# Exploring a minibinder's interface with a recombinase zinc beta ribbon protein

The target is the recombinase zinc beta ribbon domain-containing protein from Clostridiales bacterium UBA8960.

Target sequence: MIWRCQHKYDNGEPCKTPHVTEDQIKAAFVEEMNRVITNKDQVLDDIKILIASLTDTRELEEKEASSGKELEIVSESMRKLLDDYARALIDQGEYDDQYAARLAQSRAIEKRIAVISEQREQCKARKRELDAFYKMLKATGPIVEFDEELWNVAVKSLNVSQEHHMMVCLHF

Starting binder: NRKKKESQVLIFLQMLIELAELAISQGKEEEVKSLLKKKRKKDDDDDDDESFLYFLFKFMERFFNEEEEQ

Predicted structure:
Amino acid sequence: MIWRCQHKYDNGEPCKTPHVTEDQIKAAFVEEMNRVITNKDQVLDDIKILIASLTDTRELEEKEASSGKELEIVSESMRKLLDDYARALIDQGEYDDQYAARLAQSRAIEKRIAVISEQREQCKARKRELDAFYKMLKATGPIVEFDEELWNVAVKSLNVSQEHHMMVCLHF
Amino acid sequence: NRKKKESQVLIFLQMLIELAELAISQGKEEEVKSLLKKKRKKDDDDDDDESFLYFLFKFMERFFNEEEEQ
């Protein structure tokens, strides 16, 4: 879609941006992609840093370990309740009530751990995918040319804000 | 040969989209942009230009943020 300034009023739509055609956007993107491809080592260094930063699981690992310790404490408390009941130190009503409370607490902690573990595994899976892409790009020779047909393929991978006078359909 | 070039470009773009998506979902957009800017700061008097990664990340950031605002 081509964005044109058709409004006299600046409040609804911006008139301060230049009129940009799809061909001009295509040409600019093709030029930038070719620069990236020819300067691959610098791009790969930046990507490696980003992968490490964005797939860091340390906080999730800490939360999982902390929740595991909390679960261990509750489990030990339940074992003590069983022992106290077996020694006739508490009656069945006291046991039933306290055991139900601890069981509910234990189940809530287990659910929380499962959520954290799933998030951590998803982050690890994303890291493996990104590392594989990184290795592929590192192993390939320079791609010397980016052309119009590659633009058509890439357009389906990008969606651009209409505020920048560009419209791209993303299909993933 | 041509299909090999297409595959390399698609892999590269997919990786950049995933990195942008991760940064946005973690609320780290400004950290990533600042990191990429700092790597351009000092080297060979060529301190004028933003890297292509920085440009592409800003480009995709606007795309993803517009989607969330709707």

Every structure described here, and every gain, loss or lack of effect, is computed rather than measured.

## Step 1

What does p.Gln14Ala/p.Glu66Leu do to the starting binder?

Result: Predicted binding is unchanged, and the start remains the best design so far. Binder Ala14 keeps glutamine's contact with target Phe133, suggesting the amide is dispensable. Binder Leu66 reaches target Arg4, whereas glutamate had no steady partner, but there is no net benefit.

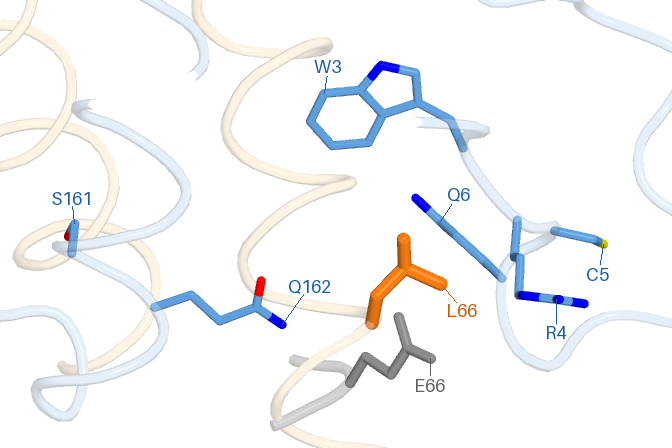
The p.Glu66Leu change, with the old side chain gray, the new one orange, and target residues including Trp3 and Arg4 blue. Throughout, dashed lines are the polar contacts of just the one model drawn; only those that persist from model to model count as bonds in the text.

## Step 2

How does p.Ile17Val/p.Glu66Gln fare?

Result: The pair leaves predicted binding about the same and is dropped. The binder shifts, and its shorter Val17 loses isoleucine's contact with target Leu158. Binder position 66 has no stable partner either way.

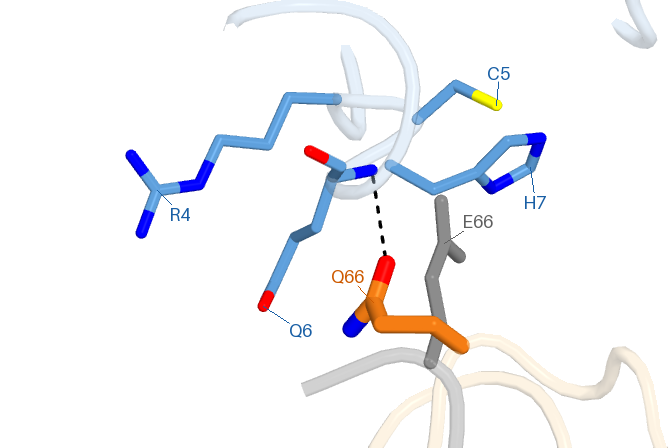
The p.Glu66Gln change near target Arg4 and Gln6, with the old binder overlaid on the new pose.

## Step 3

What follows from p.Glu6Phe/p.Ile17Ser/p.Leu36Arg?

Result: Predicted binding is reduced, so none is kept. The variant cannot be placed reliably on the target. Serine removes the hydrophobic side chain that met target Leu158, but that contact was expendable in step 2, so its loss alone is an unlikely explanation.

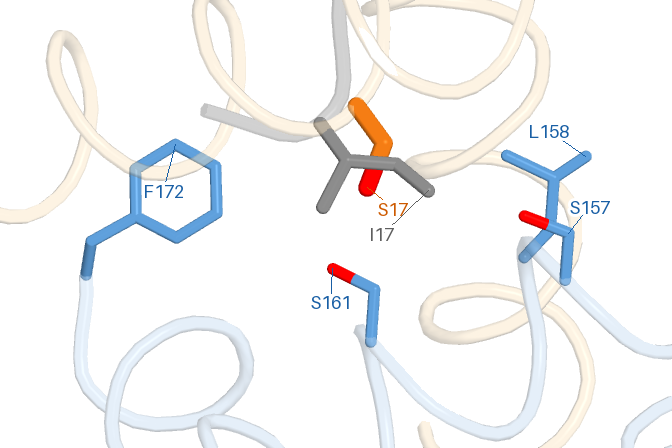
The p.Ile17Ser change beside target Ser157, Leu158 and Ser161.

## Step 4

What happens with p.Val9Ala/p.Leu10Asp/p.Leu16Met?

Result: This is a better predicted binder and becomes the best design so far. In the binder's first helix, Ala9 retains valine's contacts with target Phe146 and Leu150. Binder Asp10 only grazes target Val153, which leucine rested against, and position 16 still lacks a steady partner. The binder shifts, perhaps to a better fit, but these contacts do not explain the gain.

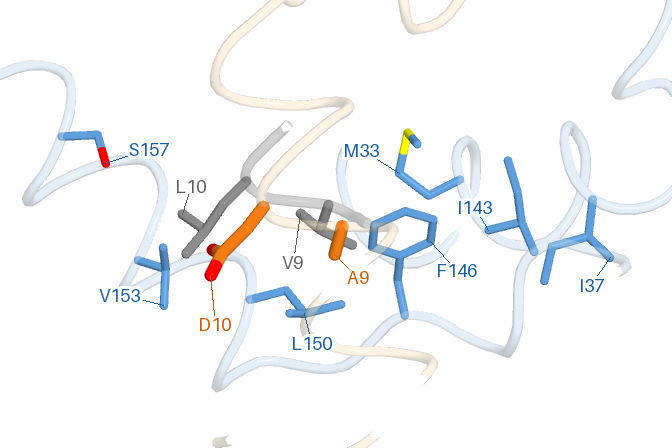
The p.Val9Ala/p.Leu10Asp changes near target Phe146, Leu150 and Val153.

## Step 5

Does p.Ile17Val/p.Phe59Leu make a difference?

Result: Predicted binding is essentially unchanged, and neither is retained. As the pose moves, binder position 17 trades target Ser157 for a faint touch on Ser161. Binder position 59 leaves target Trp151 and Leu158 for Trp3, possibly an even exchange of hydrophobic contacts.

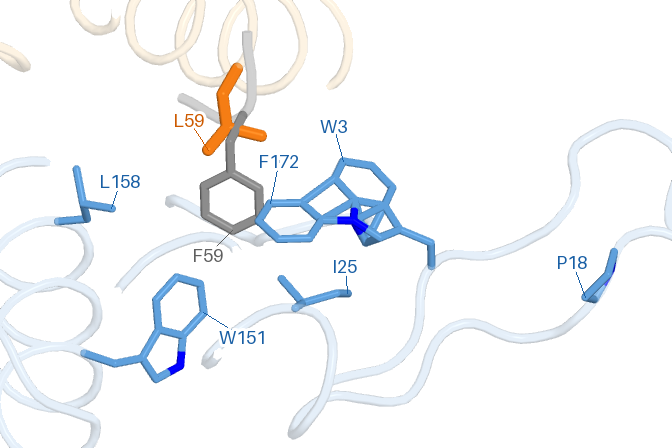
The p.Phe59Leu change among target Trp3, Trp151 and Leu158.

## Step 6

What is the effect of p.Gln8Tyr/p.Met15Asp/p.Phe52Trp?

Result: Predicted binding is greatly reduced, and the set is discarded. No dependable complex emerges. Binder Met15 lay among target Ile47, Leu130, Phe133 and Tyr134, where burying a charged aspartate is probably costly. The larger rings at binder positions 8 and 52 could also interfere.

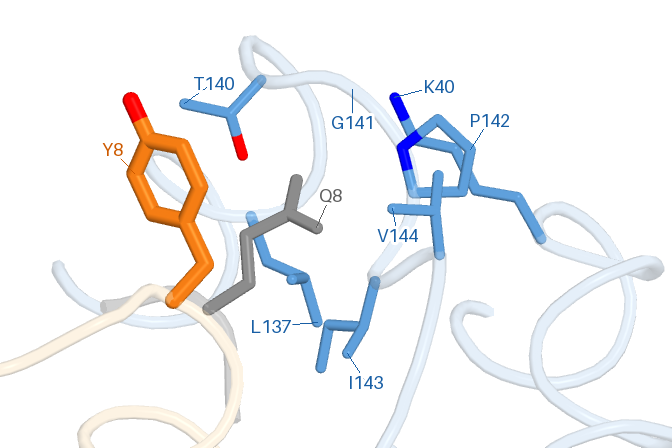
The p.Gln8Tyr change near target Leu137, Thr140 and Ile143.

## Step 7

How does the binder respond to p.Phe12Leu/p.Phe59Ile?

Result: Predicted binding is improved, and both are carried forward. Binder Phe12 touched target Met33, Val43, Ile47 and Leu137, of which leucine keeps only Ile47. Binder position 59 moves from target Trp151 and Leu158 to Trp3, while binder Gln8 gains a hydrogen bond to the backbone of target Ile143. Smaller hydrophobic side chains may let the helices settle more comfortably, though neither change is tested alone.

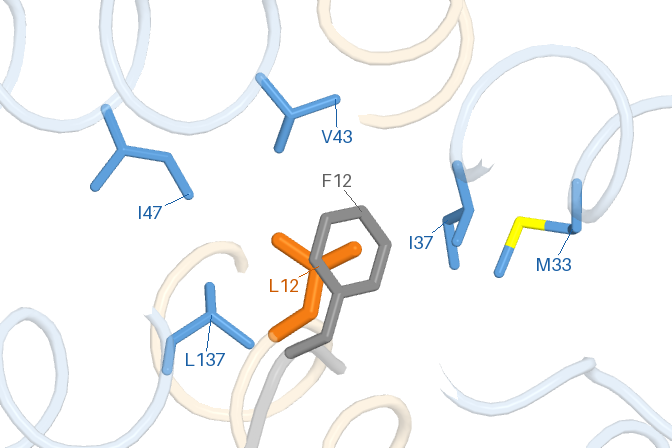
The p.Phe12Leu change among target Met33, Val43, Ile47 and Leu137.

## Step 8

What comes of p.Met15Arg/p.Leu19Phe?

Result: The variant is a far poorer predicted binder and is set aside. Its position on the target is uncertain. Binder Met15 sat against target Ile47, Phe133 and Tyr134, and binder Leu19 against target Leu50, Ile51, Leu54 and Leu130. Together with step 6, this suggests the greasy surface resists either charge at position 15, although crowding by phenylalanine may contribute.

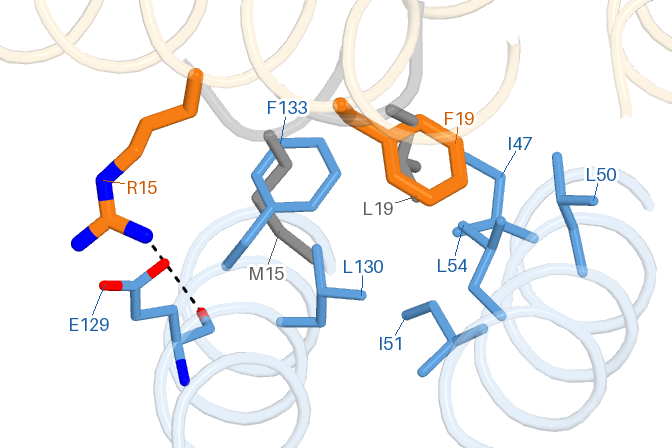
The p.Met15Arg/p.Leu19Phe changes near target Ile47, Leu50, Leu130 and Phe133.

## Step 9

Where does p.Glu18His/p.Glu21Trp/p.Glu31Val lead?

Result: Predicted binding is sharply reduced, so the best design so far stands. No trustworthy pose is found. Replacing binder Glu18 should ease repulsion from target Glu129, but replacing binder Glu21 removes a salt bridge to target Arg126, plausibly a greater cost. Binder Glu31 only brushed target Ser53.

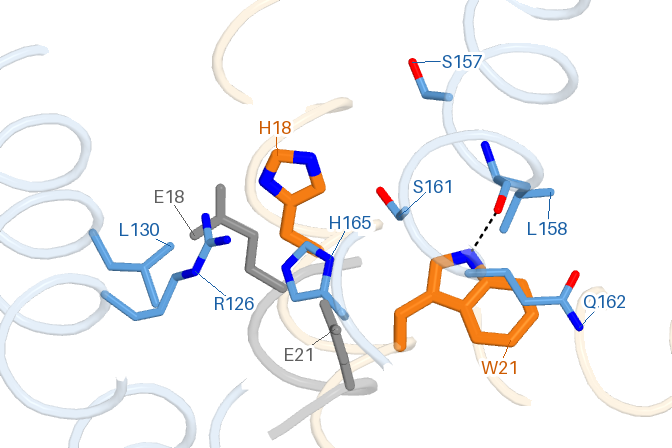
The p.Glu18His/p.Glu21Trp changes near target Arg126 and Leu130.

## Step 10

How does p.Ala9Leu/p.Lys28Pro/p.Glu66Tyr compare?

Result: It is a much poorer predicted binder and is not kept. Its new contacts cannot be assigned. Proline may distort the binder's second helix where Lys28 met target Leu54, and leucine at position 9 may crowd target Phe146 and Leu150. Binder Glu66 had only a glancing contact with target Ile2.

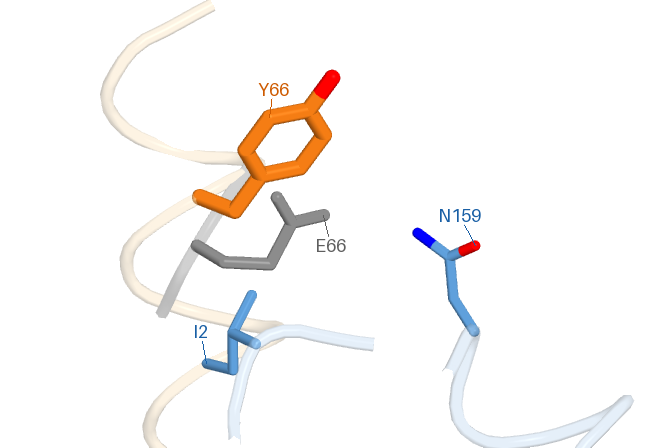
The p.Glu66Tyr change near target Ile2 and Asn159, with the variant overlaid on the earlier pose.

## Step 11

What about p.Ile11Trp/p.Leu53His/p.Arg62Trp?

Result: These changes leave predicted binding greatly reduced and are dropped. The bound arrangement is unresolved. Binder Ile11 fitted against target Phe133, Met136 and Leu137, where tryptophan may be too large. Polar histidine may poorly replace binder Leu53 against target Val43, Asp46 and Ile47. Binder Arg62 also had a partner, target Trp3, so any of the three could matter.

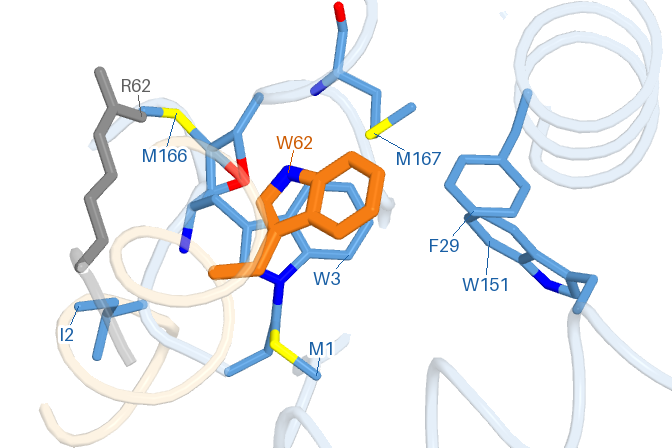
The p.Arg62Trp change near target Trp3 and Trp151, with the variant overlaid on the earlier pose.

## Step 12

What does p.Phe52Val/p.Phe55Arg do?

Result: It gives a better predicted binder, now the best design so far. In the binder's third helix, position 52 moves from target Glu32, Met33 and Val36 to Arg35, Asn39 and Val43. Binder Phe55 had no steady partner, whereas Arg55 forms a salt bridge with target Glu32, despite the like charge of target Arg35 nearby.

The pose shifts too, bringing binder Ile59 from target Trp3 to Ala28 and breaking the backbone hydrogen bond gained in step 7. The salt bridge plausibly helps, but its effect cannot be separated from valine's.

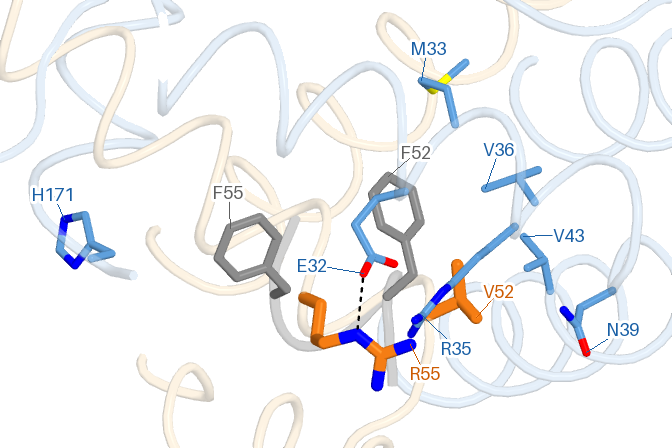
The p.Phe52Val/p.Phe55Arg changes beside target Glu32, Arg35, Asn39 and Val43.

## Step 13

What is the outcome of p.Gln8Pro/p.Leu36Ile?

Result: Predicted binding holds level, and the pair is not adopted. Binder Pro8 loses glutamine's hydrogen bond to target Thr140 but still touches that residue and target Ile143. Binder Ile36 keeps leucine's contacts with target Asp46 and Leu50. A new salt bridge from binder Arg40 to target Asp46 may offset the loss.

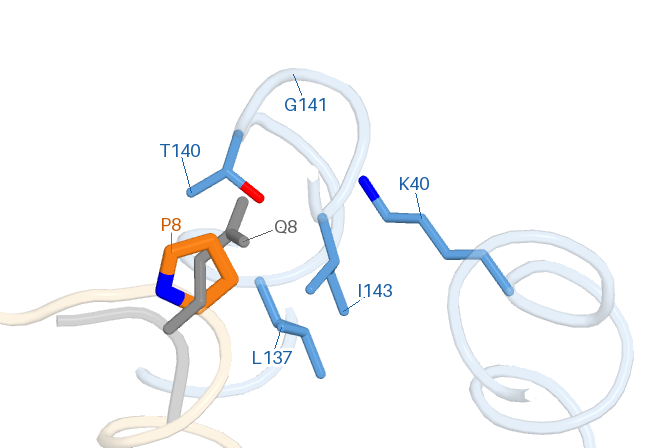
The p.Gln8Pro change near target Thr140 and Ile143.

## Step 14

How does p.Glu6Lys/p.Glu29Ala perform?

Result: This poorer predicted binder is set aside. Binder Lys6 loses glutamate's light contacts with target Leu150 and Val153, while position 29 has no stable partner before or after. The binder shifts, and its Lys28 loses a hydrogen bond to the backbone of target Ser53. Other contacts both form and break, leaving the cause unclear.

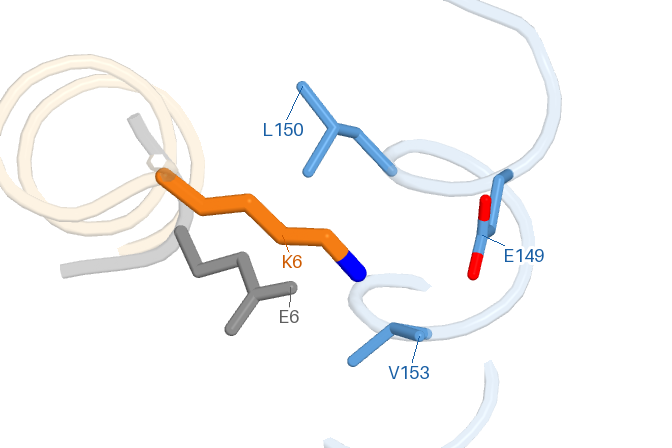
The p.Glu6Lys change near target Glu149, Leu150 and Val153.

## Step 15

What happens with p.Ile24Pro/p.Glu67Gln?

Result: Predicted binding is reduced, and neither is kept. Binder Pro24 gains a contact with target Val168, while position 67 stays peripheral. However, binder Gln26 loses its hydrogen bond to the backbone of target Leu54, and binder Leu36 parts from target Asp46. Proline may disturb the end of the first helix.

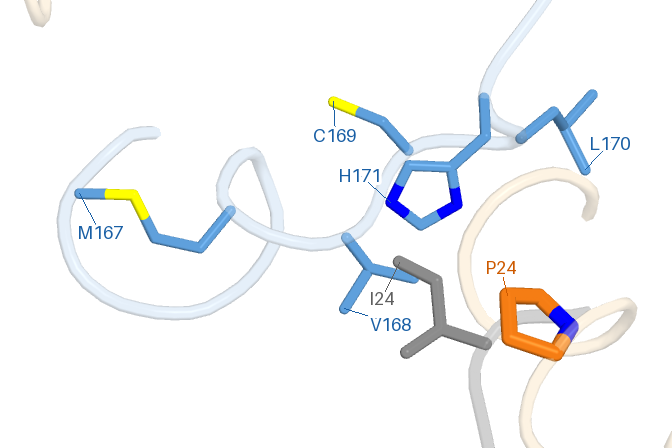
The p.Ile24Pro change near target Val168 and Cys169.

## Step 16

What follows from p.Ala23Lys/p.Glu66Gln?

Result: Predicted binding is strongly reduced, and the pair is discarded. No convincing placement emerges. Binder Ala23 sat against target Leu54, where a long, charged lysine probably fits badly. Glutamine at binder position 66 was tolerated in step 2, but Glu66 now touches target Ile25, so that change may also matter.

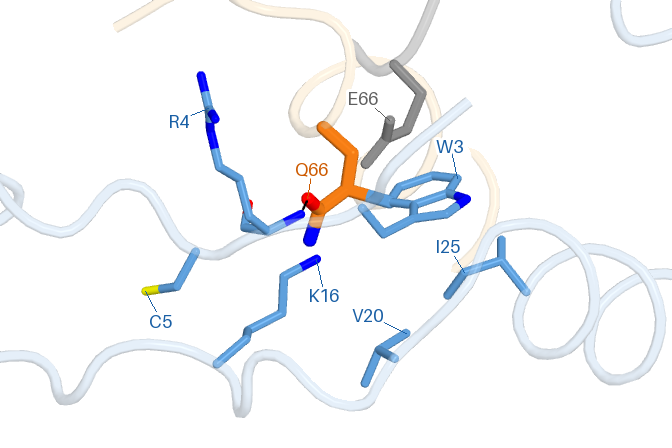
The p.Glu66Gln change near target Val20 and Ile25.

## What does this target want from a binder?

The overall best design comes from step 12 and carries p.Val9Ala/p.Leu10Asp/p.Phe12Leu/p.Leu16Met/p.Phe52Val/p.Phe55Arg/p.Phe59Ile. It is a far better predicted binder than the start, with an interface modelled at moderate confidence.

Final binder: NRKKKESQADILLQMMIELAELAISQGKEEEVKSLLKKKRKKDDDDDDDESVLYRLFKIMERFFNEEEEQ

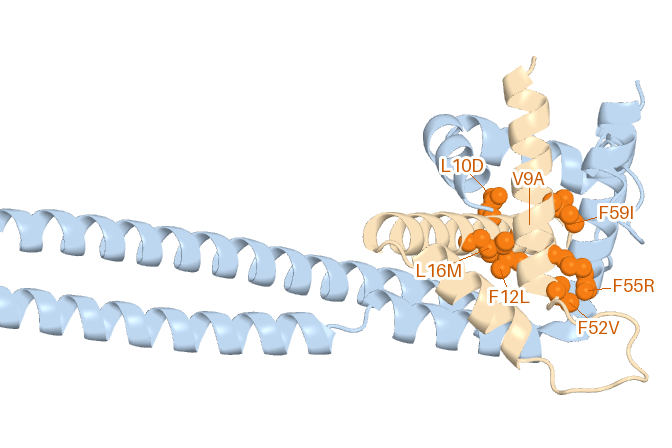
The whole final complex, with the target pale blue, the binder pale orange and side chains that differ from the start as orange spheres.

The predictions favor medium-sized hydrophobic side chains on the binder's first helix. Its Ile11, Leu12, Met15 and Leu19 cover a target surface that includes Met33, Ile47, Leu50, Leu130 and Phe133, with small alanines retained at binder positions 9 and 23. On the third helix, they favor binder Val52 near target Val43 and binder Ile59 against target Phe29.

Around this core, the favored design pairs binder Glu21 with target Arg126 and binder Arg55 with target Glu32, while binder Gln26 and Lys28 hydrogen-bond to the target backbone at Leu54 and Ser53.

The predictions disfavor variants with charge at binder positions 15 or 23, extra bulk at 9, 11 or 19, proline at 24 or 28, or loss of Glu21. Because all changes came in groups, each single-position preference remains an inference.